The target is the ribonuclease VapC from Pseudomonadota, a member of a family of bacterial toxins that cut RNA.

Target sequence: MTFVPDASIAAAWVLPDEDAPLADSALDRLGAETAKVPNVFWHELRNLLLTAQRRGRIDQRHADASIARLRLLPIMCPGETDDLQVMSLARSHQLTAYDASYLALAIREGCALVSLDRRLTGSAAAEGVPAFS

The site spans several helices and their adjoining loops, mixing charged side chains, nonpolar ones and exposed backbone. The binder is an antibody Fv.

Starting design: VH: DVKLVESGGGLVKPGGSLKLSCAASGFTFSKYRMSWVRQTPEKRLEWVAIIRVSPSNKYYSDSVKGRFTISRDNAKNTLYLQMSSLKSEDTAMYYCTRMGKGKLPFWGPEYWGQGTSVTVSS VL: DIQMTQSPASLSASVGETVTITCRASGNIYLFVAWYQQKQGKSPQLLVYNGDNLADGVPSRFSGSGSGTQYSLKINSLQPEDFGSYYCQHGNFRIMTFGGGTKLEIK

Here is the predicted structure of the unmutated complex.
Amino acid sequence: MTFVPDASIAAAWVLPDEDAPLADSALDRLGAETAKVPNVFWHELRNLLLTAQRRGRIDQRHADASIARLRLLPIMCPGETDDLQVMSLARSHQLTAYDASYLALAIREGCALVSLDRRLTGSAAAEGVPAFS
Amino acid sequence: DVKLVESGGGLVKPGGSLKLSCAASGFTFSKYRMSWVRQTPEKRLEWVAIIRVSPSNKYYSDSVKGRFTISRDNAKNTLYLQMSSLKSEDTAMYYCTRMGKGKLPFWGPEYWGQGTSVTVSS
Amino acid sequence: DIQMTQSPASLSASVGETVTITCRASGNIYLFVAWYQQKQGKSPQLLVYNGDNLADGVPSRFSGSGSGTQYSLKINSLQPEDFGSYYCQHGNFRIMTFGGGTKLEIK
């Protein structure tokens, strides 16, 4: 089986001051299951880590190590989602194009979207995306 | 107190089989990844197998893949290692371990049992 | 797969001395290192995880350090109860590998 985590889930794996049982469950499922992400995932994650560093939550050594740790995980990027689908989902659910990219991928792959953002998970439920369990 | 008690070790001939058990107590067993680690007579530590919270999610070292099966019974708080096609190089002390759970992933044993001895000899 | 090379294989030191045990990885392991102590006749016990975090109840005379491919365990002011073997360990979501061990003997 596979699932689509967003950057908020991956941030909870590496940031020391974030506690998210949903993210822990997603991490535990990797290995037998592959995570799939849109290209924007890695861009968002790098930005989150740099922002955390600038705010003093982590230092440079931790930020660099966090990227490397995440690259050891079976997180696949299967290529770009359909622009028209992304734009349609963004309009229908009042999502950013970034969030709509995660939703479009979850729909395409027929698998659960895992996120700490309730608007994004609510949009996934409205589209009939399977619940992560 | 976290407690892990291994059993089922013994003397077995090459090509034989054994099933190891590990009784767990003092924690919510179903919420932790578990592993088997063995220590050779030369005192080297070798990873054998890992089972995650989902019992179907299993990993094996190359030296045992295809011969050993790790499993867990969450209702009985018990970890298992089914060993088959045993070889002399499988002779070791076998430790049941509870893997770490922290916020930054720690992929290693946090708690160890006392071990059960397996000797493969003609 | 990452291989861990631990040195020295054995070490003799006196009570009160400071000792350092080194572990080298075959590739960058980004702080995914733990250290274990095994006293004679006992199972291993966690000392340090994620490179430099002390496990609960471990005395502050123990410290881990390093980056990239080179990691160390330092024991300040060696005590009689510190005798035994020490192992480094690297792991990720599906594999674990251990260093060859260091036997620490008091002189």
């Amino acid at each position: 089986m596979t699932f689509v985590p967003d950057a908020s889930i991956a941030a909870a794996w590496v940031l020391p001051d974030e506690d998210a049982p949903l993210a822990d469950s997603a991490l535990d499922r990797l290995g037998a299951e592959t995570a799939k992400v849109p290209n924007v995932f890695w861009h968002e994650l790098r930005n989150l880590l740099l922002t955390a560093q600038r705010r003093g939550r982590i230092d440079q050594r931790h930020a660099d190590a966090s990227i490397a740790r995440l690259r050891l995980l079976p997180i696949m990027c299967p290529g770009e989602t359909d622009d028209l689908q992304v734009m349609s989902l963004a309009r229908s659910h009042q999502l950013t194009a970034y969030d709509a990219s995660y939703l479009a991928l979850a729909i395409r792959e027929g698998c659960a979207l895992v996120s700490l953002d309730r608007r994004l998970t609510g949009s996934a439920a409205a589209e009939g995306v399977p619940a992560f369990s | 107190d976290v407690k892990l008690v291994e059993s089922g070790g013994g003397l077995v001939k090459p090509g034989g089989s054994l099933k190891l058990s590990c009784a767990a107590s003092g924690f919510t067993f179903s919420k932790y990844r578990m592993s088997w680690v063995r220590q050779t007579p030369e005192k080297r530590l070798e990873w054998v197998a890992i089972i995650r919270v989902s019992p179907s999610n299993k990993y094996y070292s190359d030296s045992v893949k295809g011969r050993f099966t790790i499993s867990r019974d969450n209702a009985k708080n018990t970890l298992y290692l089914q060993m088959s096609s045993l070889k002399s190089e499988d002779t070791a002390m076998y430790y049941c371990t509870r893997m770490g759970k922290g916020k930054l992933p720690f992929w290693g044993p946090e708690y160890w049992g006392q071990g059960t001895s397996v000797t493969v000899s003609s | 797969d990452i291989q861990m090379t631990q040195s020295p294989a054995s070490l003799s030191a006196s009570v009160g001395e400071t000792v350092t045990i080194t572990c080298r990885a075959s590739g960058n392991i980004y702080l995914f290192v733990a250290w274990y102590q095994q006293k004679q006749g006992k199972s291993p016990q966690l000392l340090v995880y994620n490179g430099d975090n002390l496990a609960d109840g471990v005395p502050s005379r123990f410290s881990g350090s390093g980056s990239g491919t080179q990691y160390s365990l330092k024991i300040n002011s060696l005590q009689p109860e510190d005798f035994g073997s020490y192992y480094c360990q690297h792991g990720n979501f599906r594999i674990m590998t251990f260093g060859g061990g260091t036997k620490l003997e008091i002189k």

Binder residues are labelled heavy or light, unlabelled residues belong to the target, and numbering is sequential along each chain. At the start, heavy CDR-H2 sits against D28, heavy CDR-H3 touches V14, and the light chain lies along the stretch from R61 to P74. All structures, and all verdicts on binding, are computed rather than measured. Each mutant is compared with the baseline, the best design so far.

What does heavy L104→K do in CDR-H3?

Result: Predicted binding is far weaker. The leucine rests against V14, and the mutant cannot be placed reliably on the target. A charged lysine plausibly suits this nonpolar neighbour poorly.

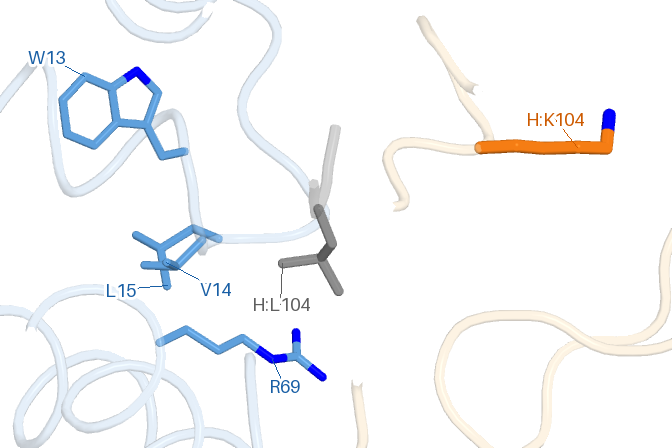
Heavy L104→K laid onto the baseline pose, with the old side chain gray, the new one orange, and target W13, V14, L15 and R69 blue. Dashes in these pictures mark polar contacts in a single prediction; the text follows the consensus of the predictions, so the two can differ.

How does heavy N57→R fare in CDR-H2?

Result: Predicted affinity falls. The asparagine hydrogen-bonds to the backbone of D28 and touches A32. Arginine may be too long for that close approach, though the mutant's pose is too uncertain to tell.

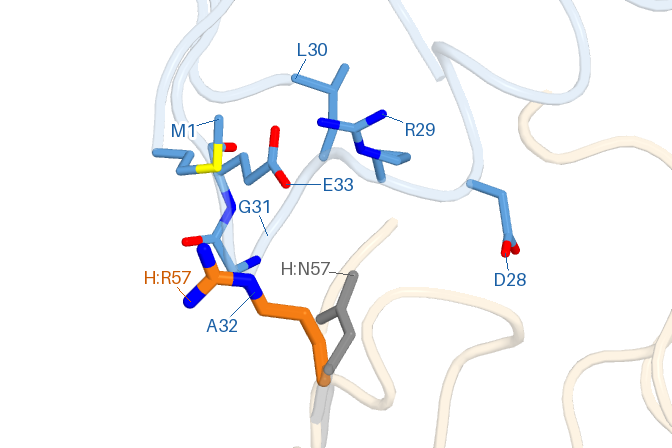
Heavy N57→R laid onto the baseline pose, beside target D28 through E33.

What about heavy L104→W together with light L31→Q?

Result: Predicted affinity decreases. Heavy L104 contacts V14 and light L31 contacts R61, but no dependable pose emerges for their replacements. Tryptophan's bulk, glutamine's polarity or both could be responsible.

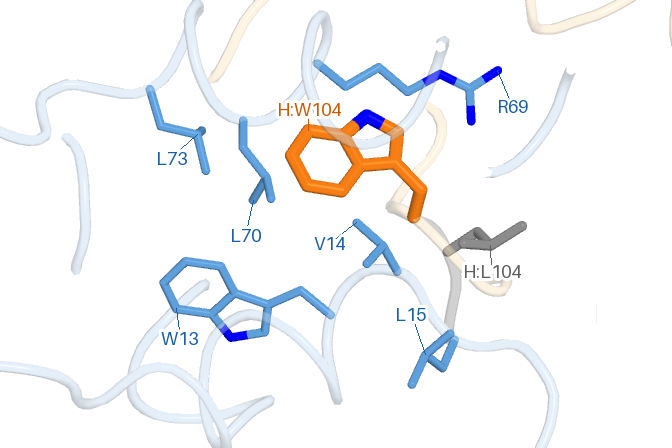
Heavy L104→W among target W13, V14, R69, L70 and L73.

What happens with heavy R52→N and heavy V53→R, neighbours in CDR-H2?

Result: Predicted binding is stronger, and this mutant becomes the baseline. Heavy N52 gives up arginine's salt bridge to D28 and its bonds to the L27 and L30 backbone, but still packs against D28 and bonds to its backbone. Heavy R53 holds D28 as valine does. Elsewhere, heavy N57 meets G31 and heavy K103 bonds to the A12 backbone. The loop may settle better despite the lost salt bridge, but neither substitution can be credited alone.

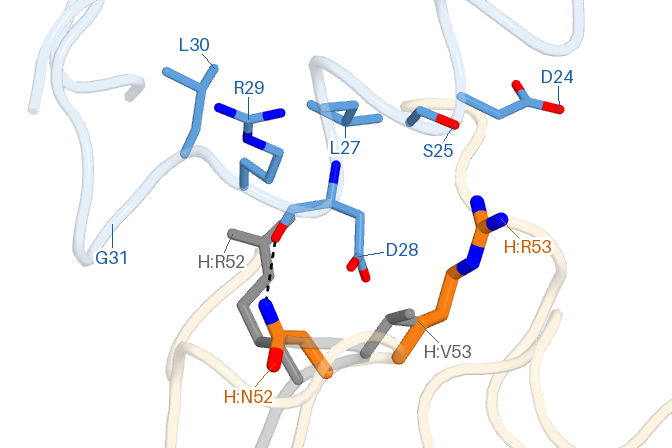
Heavy R52→N and V53→R near target D24, L27, D28 and L30.

What does heavy R33→W change in CDR-H1?

Result: Predicted affinity rises, so the tryptophan is carried forward. Arginine only grazes D28, whereas tryptophan packs against it and forms a hydrogen bond. Heavy S54 also bonds to D28, and light F93 gains packing on L30 and G31. A rigid ring with an NH donor seems to serve this aspartate better than a loosely placed positive charge.

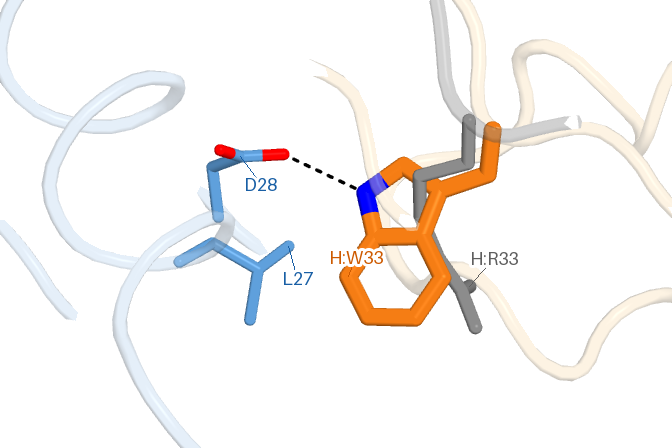
Heavy R33→W beside target L27 and D28.

How does heavy N57→Q compare?

Result: Predicted affinity falls sharply. Asparagine now bonds to the backbone of D28, L30 and A32. Glutamine bonds to that of D28 and R29 instead, while packing on G31 and A32, and heavy L104 loses contact with L27. As with arginine, extra length probably spoils the fit to this loop.

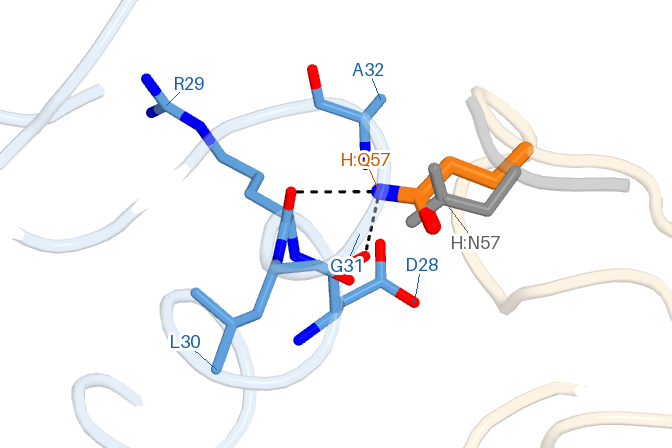
Heavy N57→Q along target D28 through A32.

What is the effect of light F32→Y in CDR-L1?

Result: Predicted binding is about the same, and the baseline stays. Phenylalanine lies against R69 and L72. Tyrosine keeps R69 but trades L72 for packing on A65 and a bond to its backbone. The backbones of heavy L104 and light G91 also bond to R69, yet these additions bring no clear advantage.

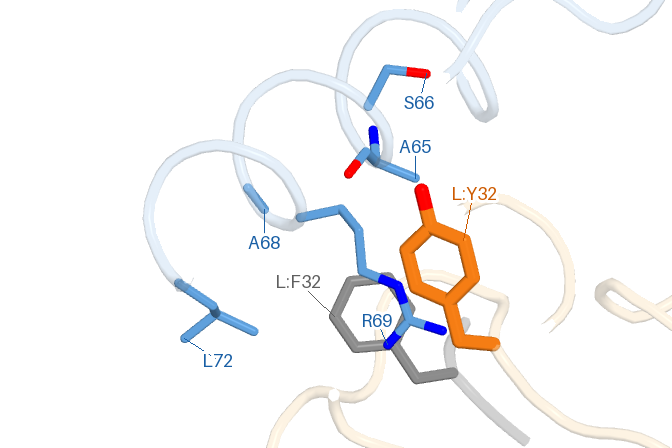
Light F32→Y with target A65, R69 and L72.

And heavy S56→G, in CDR-H2?

Result: Predicted affinity holds roughly level, so serine remains. It only brushes D28, R29 and A32, and glycine brushes just A32, suggesting little to lose. New contacts from heavy P105 to R69 and light N92 to L72 make no evident difference.

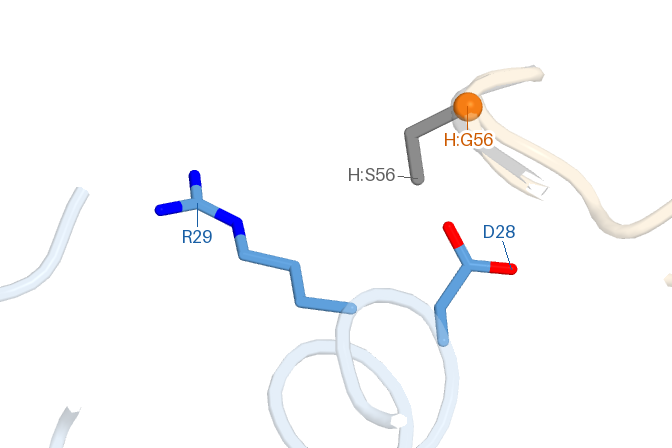
Heavy S56→G near target D28 and R29.

What follows from heavy R53→L?

Result: Predicted binding is much weaker. Leucine preserves the backbone hydrogen bond and packing with D28, but loses arginine's contact with D24. Heavy L104 also leaves L27 and light F93 leaves L30, although heavy P105 gains a backbone bond to R69. A long, positive side chain likely suits these aspartates better than a nonpolar one.

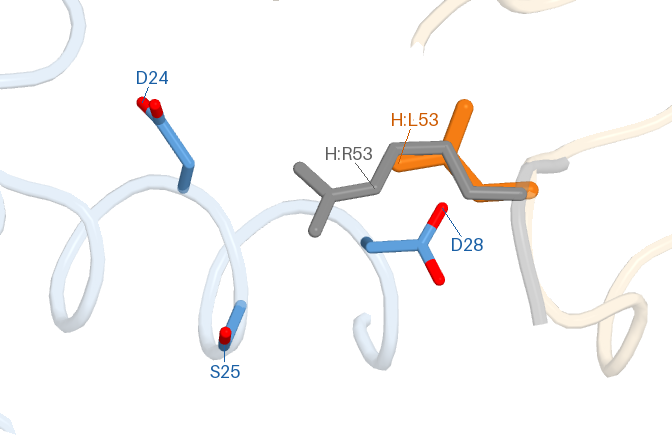
Heavy R53→L beside target D24, S25 and D28.

How do heavy S54→N and light F93→L fare together?

Result: Predicted affinity decreases greatly. Heavy S54 bonds to D28 through both backbone and side chain, while asparagine finds no lasting contact. Bonds from heavy N52 and heavy R53 to D28, and from heavy N57 to L30, disappear too. In CDR-L3, light F93 spans L30, G31, L73 and P74, whereas leucine touches L27 instead; light Y30 picks up L72. The disrupted polar network or the missing ring could each explain the drop.

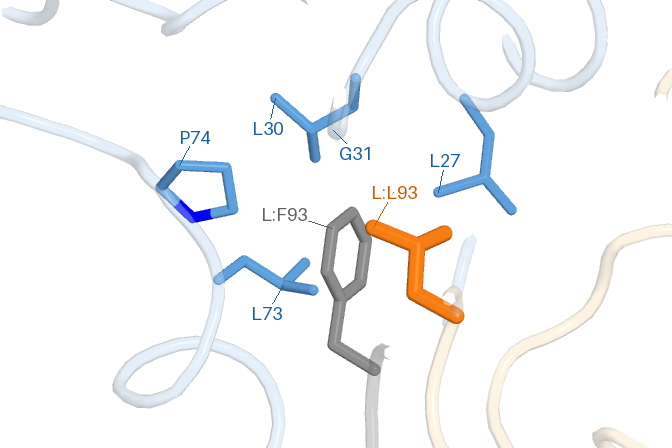
Light F93→L among target L27, L30, G31, L73 and P74.

What does heavy Y59→F do in CDR-H2?

Result: There is little change in predicted binding, and tyrosine is kept. It skims L30 and G31, and phenylalanine skims only G31, so the hydroxyl appears dispensable. Heavy L104 meanwhile exchanges L27 for H62.

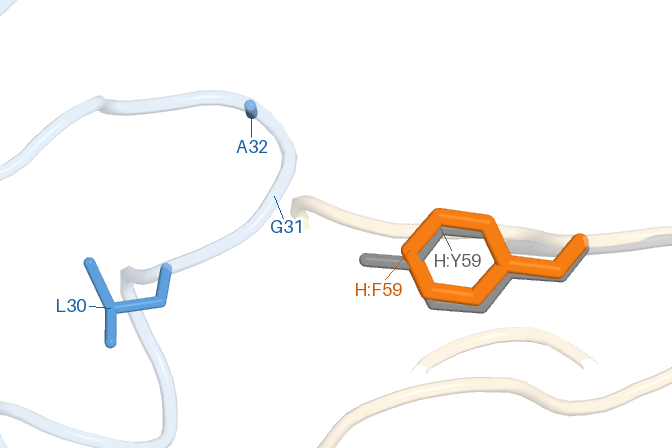
Heavy Y59→F near target L30, G31 and A32.

What about heavy P105→Q in CDR-H3?

Result: Predicted affinity increases, making this the baseline. Proline has no stable target contact, but glutamine lies against V14 and P16. The backbones of heavy L104 and light L31 gain bonds to R69, and that of light N50 bonds to H62, while light F93 loses G31. Glutamine's reach may help, as may release from proline's backbone constraint.

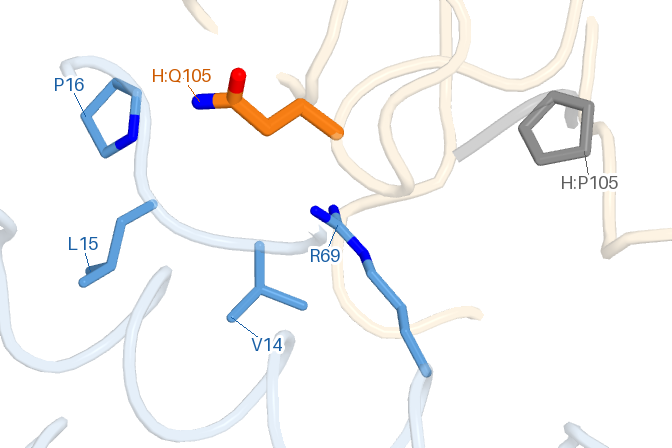
Heavy P105→Q with target V14, L15, P16 and R69, the old binder laid onto the new pose.

What happens when light F32→M is paired with light V33→L?

Result: Predicted affinity is essentially unchanged, and neither is adopted. Methionine keeps the packing on R69 and adds L72, while light position 33 makes no steady contact either way. Light F93 regains G31, but heavy L104 and light L31 lose their backbone bonds to R69, so gains and losses may cancel.

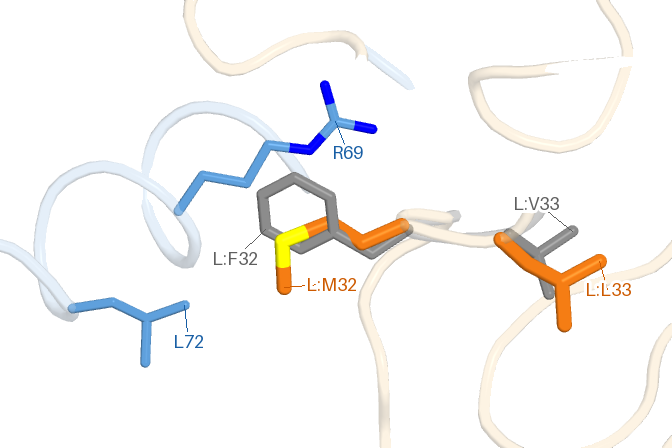
Light F32→M and V33→L with target R69 and L72.

How does light F32→M fare alongside heavy E110→L?

Result: Predicted binding stays about level, leaving the baseline in place. Methionine covers R69 as phenylalanine does, and heavy position 110, in CDR-H3, has no persistent target contact before or after. Heavy R53 trades its bond to the D24 backbone for a salt bridge with D28, and heavy N57 touches A32. Backbone bonds from heavy S54 to D28 and light L31 to R69 are lost.

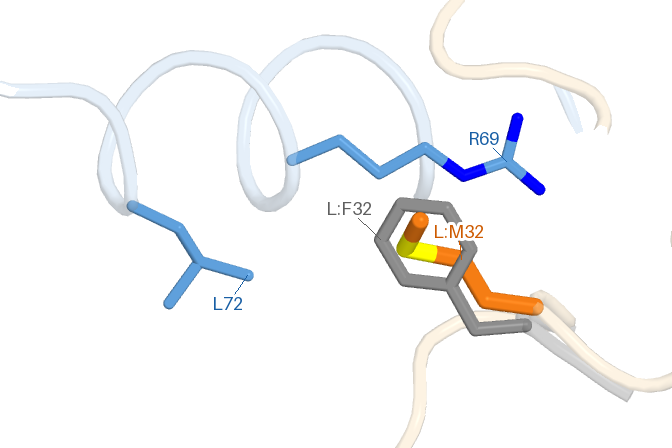
Light F32→M beside target R69 and L72.

The best design overall carries heavy R33→W, R52→N, V53→R and P105→Q. Its predicted binding is far stronger than the starting design's, and its interface is modelled with confidence.

Final design: VH: DVKLVESGGGLVKPGGSLKLSCAASGFTFSKYWMSWVRQTPEKRLEWVAIINRSPSNKYYSDSVKGRFTISRDNAKNTLYLQMSSLKSEDTAMYYCTRMGKGKLQFWGPEYWGQGTSVTVSS VL: DIQMTQSPASLSASVGETVTITCRASGNIYLFVAWYQQKQGKSPQLLVYNGDNLADGVPSRFSGSGSGTQYSLKINSLQPEDFGSYYCQHGNFRIMTFGGGTKLEIK

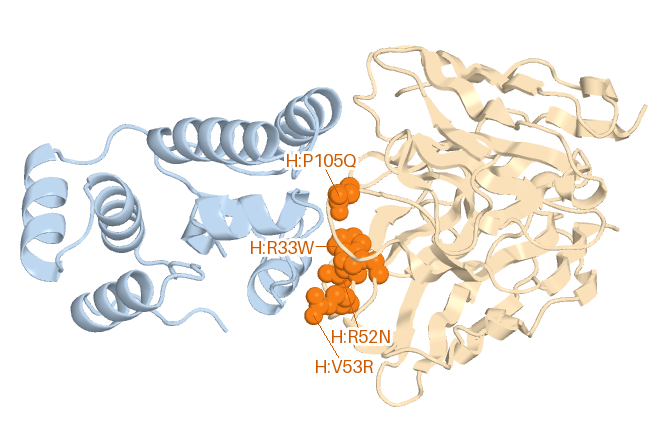
The final complex, with the target pale blue, the binder pale orange and the substituted side chains as orange spheres.

So what does VapC want from a binder? The predictions favor surrounding D28 with hydrogen-bond donors, supplied by heavy W33, N52, R53 and S54, with the arginine also reaching D24. Next door, the short amide of heavy N57 matches the backbone of D28, L30 and A32.

They also favor nonpolar packing. Heavy L104 nestles among W13, V14, L27, R69, L70 and L73, and the ring of light F93 covers L30, L73 and P74. Glutamine is preferred to proline at heavy 105, against V14 and P16. Light Y30, L31 and F32 line the helix from R61 to R69, supported by polar contacts from light N50 and D52.

Light 32 tolerates tyrosine or methionine, heavy 56 glycine, and heavy 59 phenylalanine. The predictions argue against lengthening heavy 57, placing leucine at heavy 53 or lysine at heavy 104, and against the pairs heavy L104→W with light L31→Q, and heavy S54→N with light F93→L.